# Designing a minibinder for a Cohaesibacter DUF930 protein

A tryptophan projects from a helix of the target, a DUF930 domain-containing protein from Cohaesibacter, and two helices of a 71-residue minibinder gather around its ring. All structures and outcomes here are computed, so every verdict on binding reflects a prediction and none a measurement.

Target sequence: MISHTGKLSLVLLLAMASAYPQAALAMSNKMRAWLKDMVPQERMLQVCNMEAMGKLDADRLVDYTFSSPQIGDQTVKAGGAAYRRNGHWYKVSYSCDTSKDQMQVLKLTYKKGDEIPKDKWTQFNLFN

Starting binder: NERIERTLKELINAIRNDGLSAAELRKIYKEFHELLVEAEKKGEITKQEFYMYLDQVLYAIFLAIIRMEQQ

Modelled complex:
Amino acid sequence: MISHTGKLSLVLLLAMASAYPQAALAMSNKMRAWLKDMVPQERMLQVCNMEAMGKLDADRLVDYTFSSPQIGDQTVKAGGAAYRRNGHWYKVSYSCDTSKDQMQVLKLTYKKGDEIPKDKWTQFNLFN
Amino acid sequence: NERIERTLKELINAIRNDGLSAAELRKIYKEFHELLVEAEKKGEITKQEFYMYLDQVLYAIFLAIIRMEQQ
């Protein structure tokens, strides 16, 4: 599993560990082209989801696990989301503001919650 | 919803295993999205289920895009 702290990103550049920063893997030119053709609200969900995963150092984030997010024209407020990190699932809530075209995150805040017990994963459609 | 879940399993398998082009992946997204829109309109699925199903297809698609760029 790859740590995504800012200090690790600097080390990766100096160590030549990868030609692709972790954010570039999520937001390649092909990914941007894909996002531009999506329905705007779904585009915004994906852009916010990818940004949140980066901040959480997660390899999966599901926005609808415990409740539906509130979706405005340029905002996502996900109060009942879940993220996966190192093979474990955790509750999370996040708030995300985007640019007018929903292609860029302008602000994202989150609050980590408790680990979700493994015996509850199937009930909430959480997979490893 | 059994019909949508069957379709989803077939689409995820194709996305993972069939070496689909970017154009074929976009066709899958558009067609599955239309299926979900109609199912929600008819009350066959909830809004939460709509996004649960869409998320699973999109996750598979985005992994496929990432794989194509790494090869």

That tryptophan is Trp34. The binder surrounds it with Leu25, Arg26 and Tyr29 from helix 2, and Ile61, Phe62 and Ile65 from helix 3. Polar partners on the target include Asp37, Glu42 and Arg60. Each step mutates the current lead, initially the starting binder, and its mutations are carried forward only if predicted binding is stronger.

## Step 1: M52I and Y59Q

What happens when M52I and Y59Q alter helix 3? Predicted binding is weaker. Binder Ile52 still touches target Asn125. Binder Gln59 hydrogen-bonds to the target's Leu61 backbone, but gives up the tyrosine's packing against Arg60 and hydrogen bond to Arg84. Either mutation could be responsible.

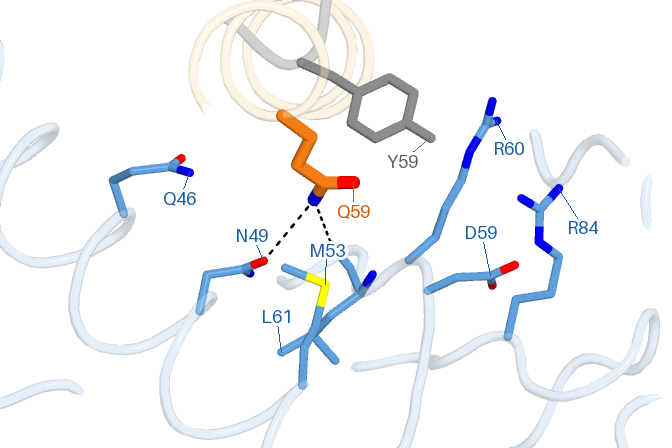
Y59Q near target Arg60, Leu61 and Arg84, with the old side chain gray, the new one orange and target residues blue. The close-ups each come from a single predicted structure, whose polar contacts are dashed; the text counts only contacts that most of the models share.

## Step 2: Q48S and Y51R

How does the start of helix 3 take Q48S and Y51R? The pair is predicted to be deleterious. The short Ser48 loses a hydrogen bond to the target's Tyr64 backbone. Arg51 leaves target Leu45 and forms a salt bridge with Glu42, while binder Tyr29 and His33 lose their bonds to that glutamate. The arginine may be displacing existing partners.

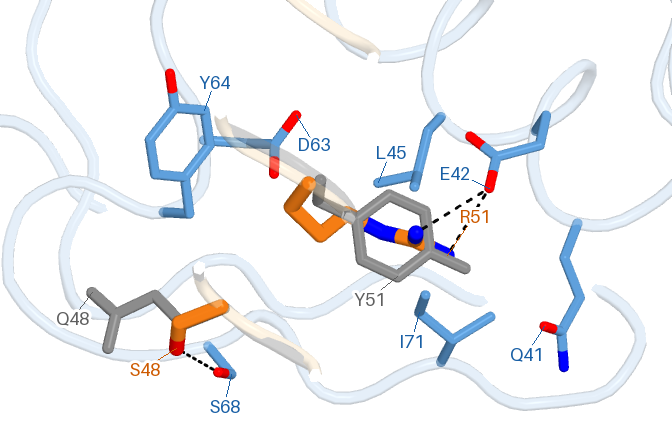
Q48S and Y51R beside target Glu42, Leu45 and Tyr64.

## Step 3: M52Y and I65W

What do two aromatic mutations, M52Y and I65W, bring? They make predicted binding weaker. Tyr52 adds contact with target Tyr64, but Trp65 loses target Met31, and binder Glu69 stops touching target Lys30. A broad ring may fit this spot less well than isoleucine.

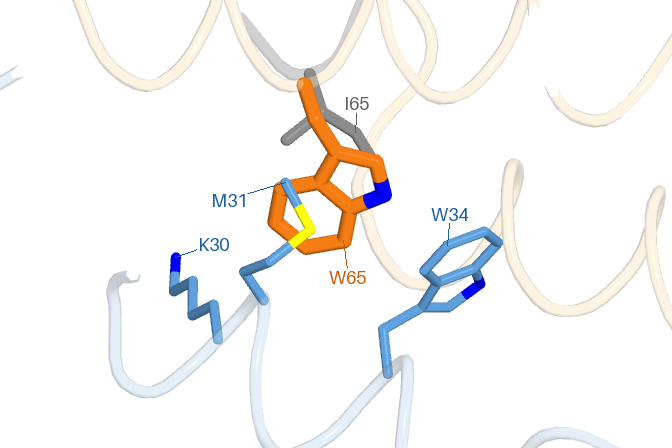
I65W against target Lys30, Met31 and Trp34.

## Step 4: R26K and L58W

How do R26K and L58W fare together? They are predicted to be neutral. Lys26 preserves the salt bridge to target Asp37. Midway along helix 3, Trp58 gains the target's Met31 and Trp34 and hydrogen-bonds to Gln46, which binder Phe62 no longer touches. Extra contacts need not strengthen predicted binding.

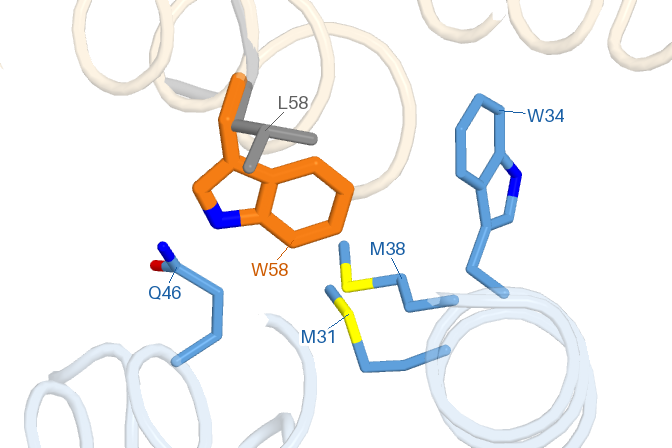
L58W among target Met31, Trp34, Met38 and Gln46.

## Step 5: M52S and M68Y

What follows from M52S and M68Y on helix 3? Predicted binding is essentially unchanged. Ser52 lets go of target Asn125, and Tyr68 finds no lasting partner where methionine grazed target Lys30. Neither original contact appears essential, although binder Ile66 now reaches target Met31 and could compensate.

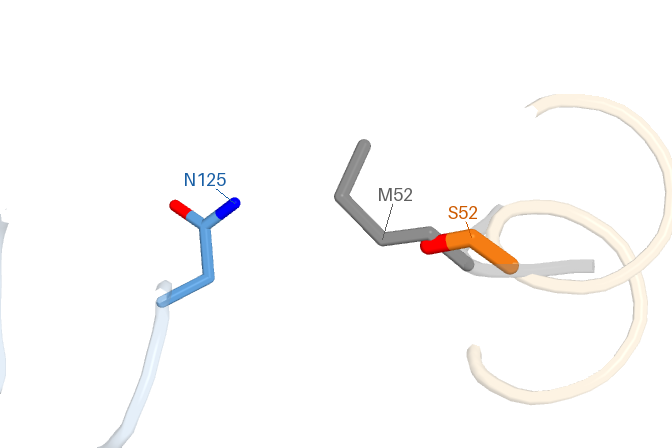
M52S near target Asn125.

## Step 6: H33M and E69L

What if H33M and E69L make two polar positions hydrophobic? This is predicted to be strongly deleterious. His33 hydrogen-bonds to target Glu42, and Glu69 to target Ser28, and neither new side chain can do the same. Losing both bonds is a plausible cause, but the variant cannot be placed reliably on the target, so its contacts are unknown.

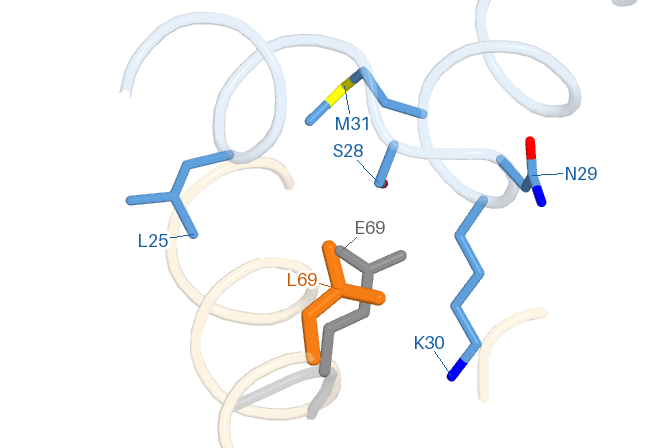
E69L, with the variant superimposed on the earlier pose, near target Ser28 and Lys30.

## Step 7: R26E and L54Q

Where do R26E and L54Q take the design? Predicted binding becomes weaker. Glu26 puts a negative charge beside target Asp37, replacing a salt bridge with likely repulsion. Gln54 still lies against target Glu42, but binder Tyr29 loses its hydrogen bond there, so the charge reversal may be only part of the cost.

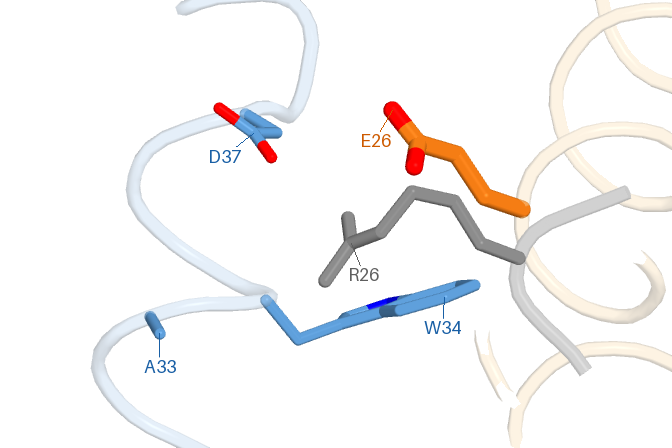
R26E beside target Trp34 and Asp37.

## Step 8: M52Q and I61F

What comes of pairing M52Q with I61F? Predicted binding is much weaker. Gln52 only brushes target Asn125, Phe61 keeps the isoleucine's contact with target Trp34, and binder Leu58 loses target Gln46. The larger ring might crowd its neighbours, but these modest changes do not explain so large a drop.

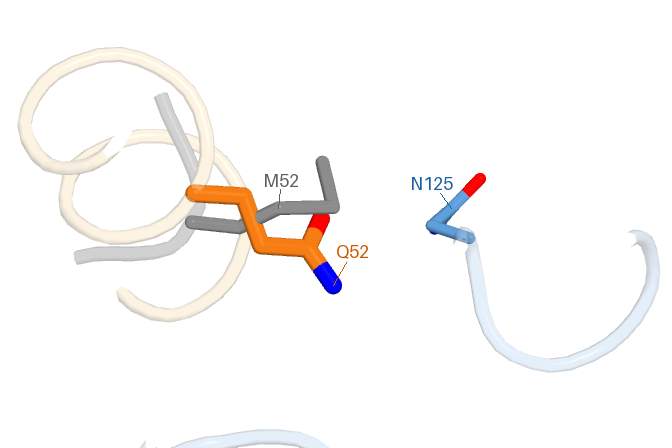
M52Q next to target Asn125.

## Step 9: A22M and Y59K

How does the binder respond to A22M and Y59K? The pair is predicted to be beneficial, and this variant becomes the current lead. On helix 2, Ala22 hardly reaches target Trp34, whereas Met22 rests against both Trp34 and Lys30. Binder Lys59 trades the target's Arg60 and Arg84 for Tyr20. Better cover for the tryptophan is a reasonable explanation, though neither mutation is tested alone.

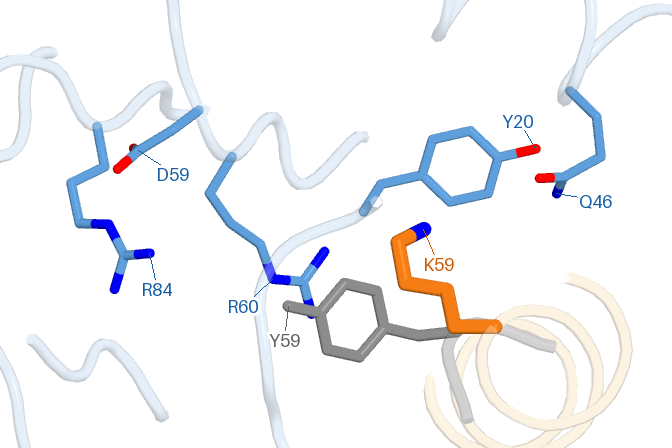
Y59K with target Tyr20, Arg60 and Arg84.

## Step 10: M22F and Q48N

What difference do M22F and Q48N make? They are predicted to be neutral, so the current lead stands. Phe22 touches the same residues as methionine. Asn48 loses the bond to the target's Tyr64 backbone but packs against that residue and bonds to Ser68. As the binder shifts, its Asp55 and Lys59 gain hydrogen bonds to target Gln46, perhaps offsetting those lost by binder Tyr29.

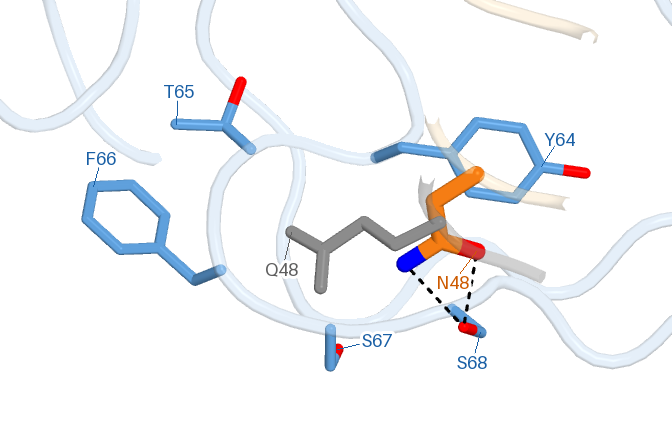
Q48N along the target loop from Tyr64 to Ser68.

## Step 11: R26K and H33R

What is the effect of R26K and H33R on helix 2? Predicted binding is stronger, and both join the current lead. Lys26 keeps the salt bridge to target Asp37 but leaves Trp34. Arg33 turns the histidine's hydrogen bond with target Glu42 into a salt bridge while still touching Val39. A long cation should suit that carboxylate, although the lysine may contribute too.

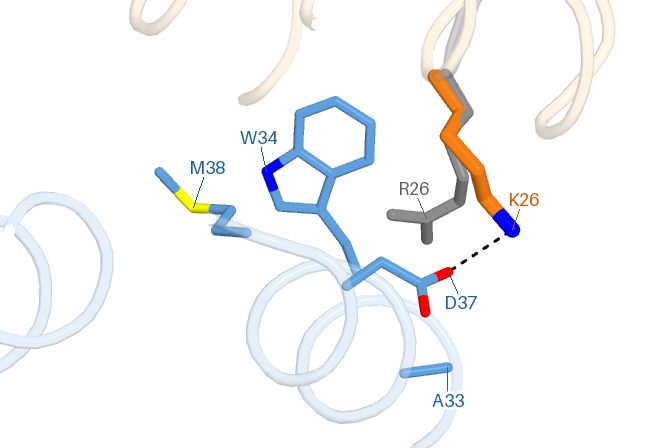
R26K near target Trp34, Asp37 and Met38.

## Step 12: I65L and E69R

How does the end of helix 3 handle I65L and E69R? The combination is predicted to be deleterious. Leu65 retains the target's Met31 and Trp34, but both binder positions lose Lys30, and Arg69 touches target Ser28 without the former hydrogen bond. An acid probably suits the neighbourhood of that lysine better than another positive charge.

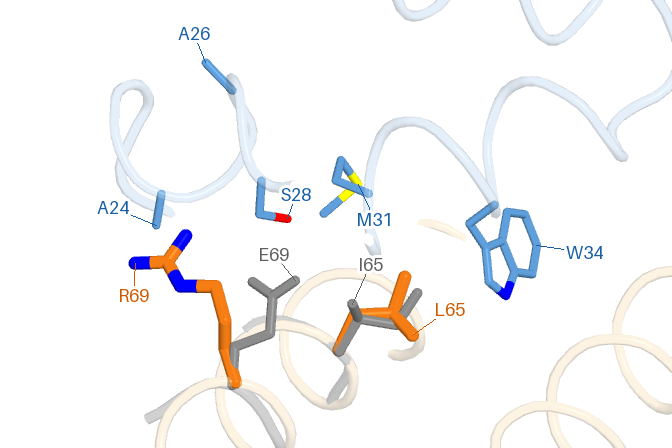
I65L and E69R near target Ser28, Met31 and Trp34, with the old binder overlaid on the new pose.

## Step 13: Y51F and L58W

What happens when Y51F accompanies L58W? Predicted binding is far weaker. Lacking the hydroxyl, Phe51 keeps the target's Leu45 and Tyr64 but loses Pro69 and Ile71. Trp58 adds target Trp34, while binder Tyr29 loses its bond to the target's Val39 backbone. Since L58W belongs to a neutral pair in step 4, suspicion falls on Y51F, though the surrounding sequence differs.

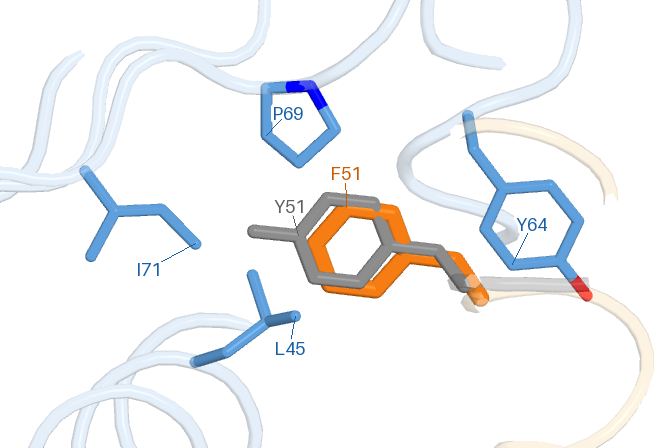
Y51F among target Leu45, Tyr64, Pro69 and Ile71.

## Step 14: L54R and L58W

And when L58W comes with L54R? This pair is predicted to be neutral and is not kept. Arg54 adds a salt bridge to target Glu42, and Trp58 extends to the target's Glu42 and Leu45. The binder shifts, however, and its Tyr29 and Arg33 lose target Val39, while its Tyr51 loses Leu45. Gains and losses may cancel.

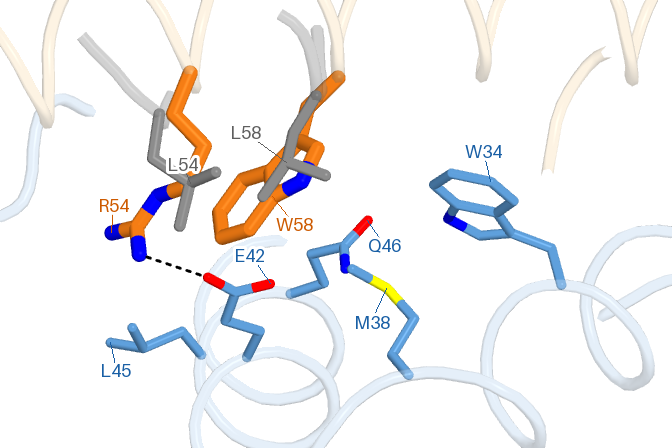
L54R and L58W facing target Met38, Glu42, Leu45 and Gln46.

## Step 15: M22H and Q48Y

What results from M22H and Q48Y? They are predicted to be strongly deleterious. His22 keeps target Lys30 but loses Trp34. Tyr48 leans on target Tyr64 without the glutamine's hydrogen bonds to the Tyr64 and Thr65 backbone. The binder also moves, plausibly because two separate anchors loosen at once.

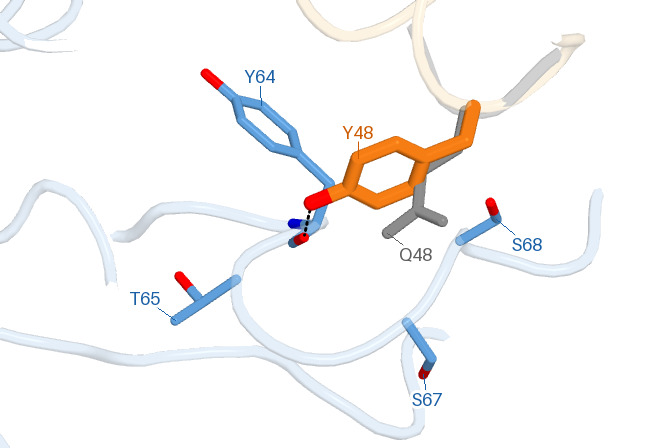
Q48Y by target Tyr64 and Thr65, with the old binder overlaid on the new pose.

## Step 16: M22E and L58S

How do the polar mutations M22E and L58S compare with the current lead? Predicted binding is much weaker. Glu22 gains a salt bridge to target Lys30 but leaves Trp34, and Ser58 scarcely reaches the target's Met38 and Gln46. The new charge pair apparently cannot repay the lost hydrophobic packing.

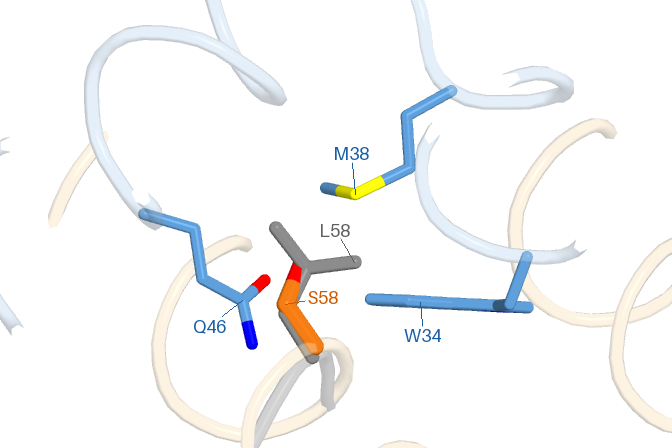
L58S near target Met38 and Gln46, with the old binder superimposed on the new pose.

## Step 17: K26L and K59Y

What if K26L and K59Y replace two lysines? The change is predicted to be beneficial, and both mutations enter the current lead. Leu26 gives up the salt bridge to target Asp37 but packs against both Asp37 and Trp34. Lys59 has no stable partner by now, whereas the restored tyrosine lies against target Arg60.

The binder settles differently, with its Asp55 regaining a salt bridge to Arg60, and its Leu58 and Met22 backbone engaging Trp34. Either mutation, or both, may drive this rearrangement.

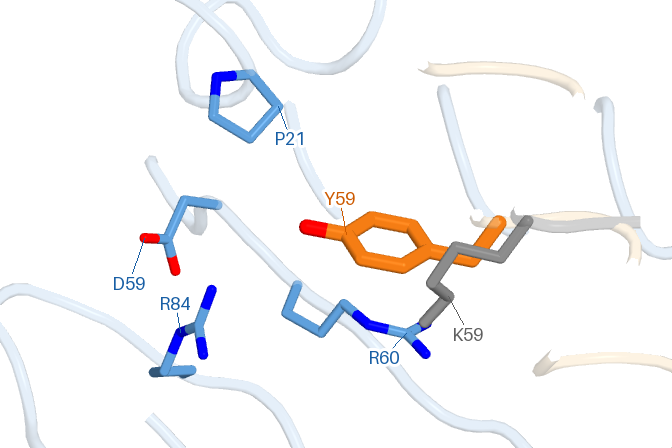
K59Y beside target Asp59, Arg60 and Arg84.

## Step 18: L63Q and I66V

What do L63Q and I66V do late in helix 3? Predicted binding stays about the same, and neither is kept. Both positions lose target Tyr20, while Val66 still reaches target Leu25. This suggests that the packing against Tyr20 contributes little.

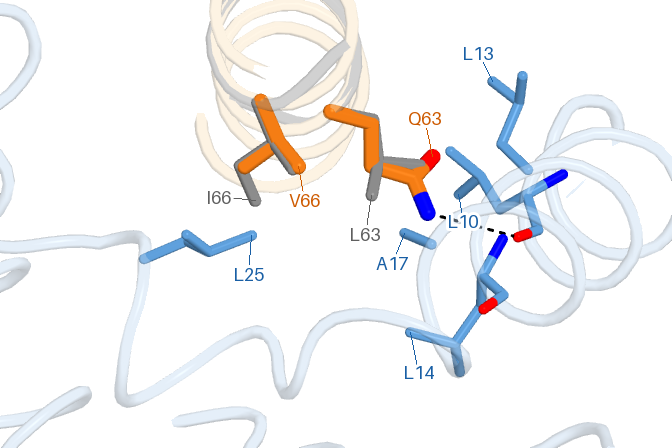
L63Q and I66V with target Leu13, Ala17 and Leu25, the old binder overlaid on the new pose.

## Step 19: L54V and F62Y

How do L54V and F62Y turn out? They are predicted to be neutral, leaving the current lead in place. Val54 still touches target Glu42. Tyr62 keeps the target's Met31 and Met50 but loses Trp34, Leu35 and Gln46. New contacts elsewhere, including a hydrogen bond from binder Tyr59 to the target's Asp59 backbone, may make up the difference.

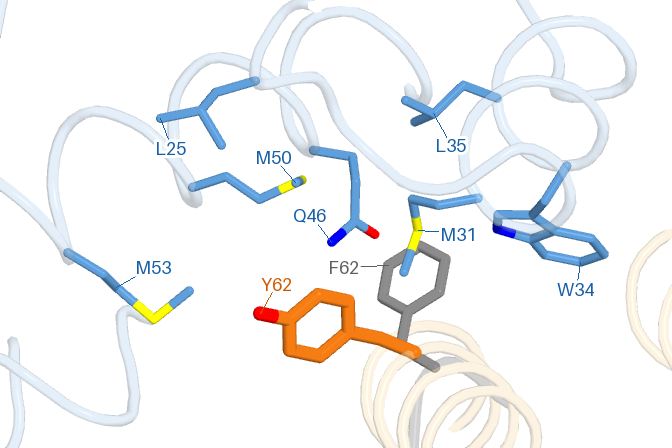
F62Y among target Met31, Trp34, Leu35, Gln46 and Met50.

## The design with A22M, R26L and H33R

The best design overall comes from step 17, with much stronger predicted binding than the start. It carries A22M, R26L and H33R, position 59 having returned to tyrosine.

Final binder: NERIERTLKELINAIRNDGLSMAELLKIYKEFRELLVEAEKKGEITKQEFYMYLDQVLYAIFLAIIRMEQQ

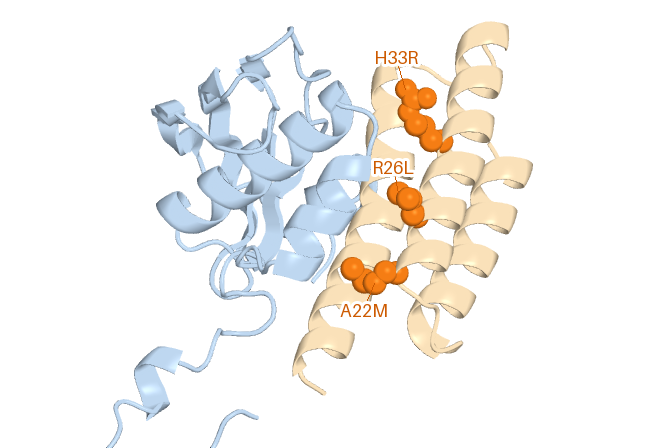
The final complex, with the target pale blue, the binder pale orange and side chains that differ from the start as orange spheres.

## What this target wants from a binder

Because the mutations come in pairs, preferences at single positions are inferences. The predictions favor a hydrophobic collar around target Trp34: methionine or phenylalanine at binder position 22, together with Leu25, Leu26, Tyr29, Leu58, Ile61, Phe62 and Ile65. Larger rings at 58, 61 or 65 bring no predicted gain in the pairs tried.

Around the collar, they favor matched polar groups: arginine at binder position 33 for target Glu42, aspartate at 55 for target Arg60, and glutamate at 69 for target Ser28 and Lys30. The target loop beginning at Tyr64 appears best served by an amide at binder position 48 and tyrosine at 51. Binder positions 54, 63 and 66 look more tolerant.

The predictions argue against polar replacements at binder position 22, a small polar residue at 58, an acid facing target Asp37, a cation at 69 near target Lys30, and giving up the reach of binder Tyr51 into the target's loop.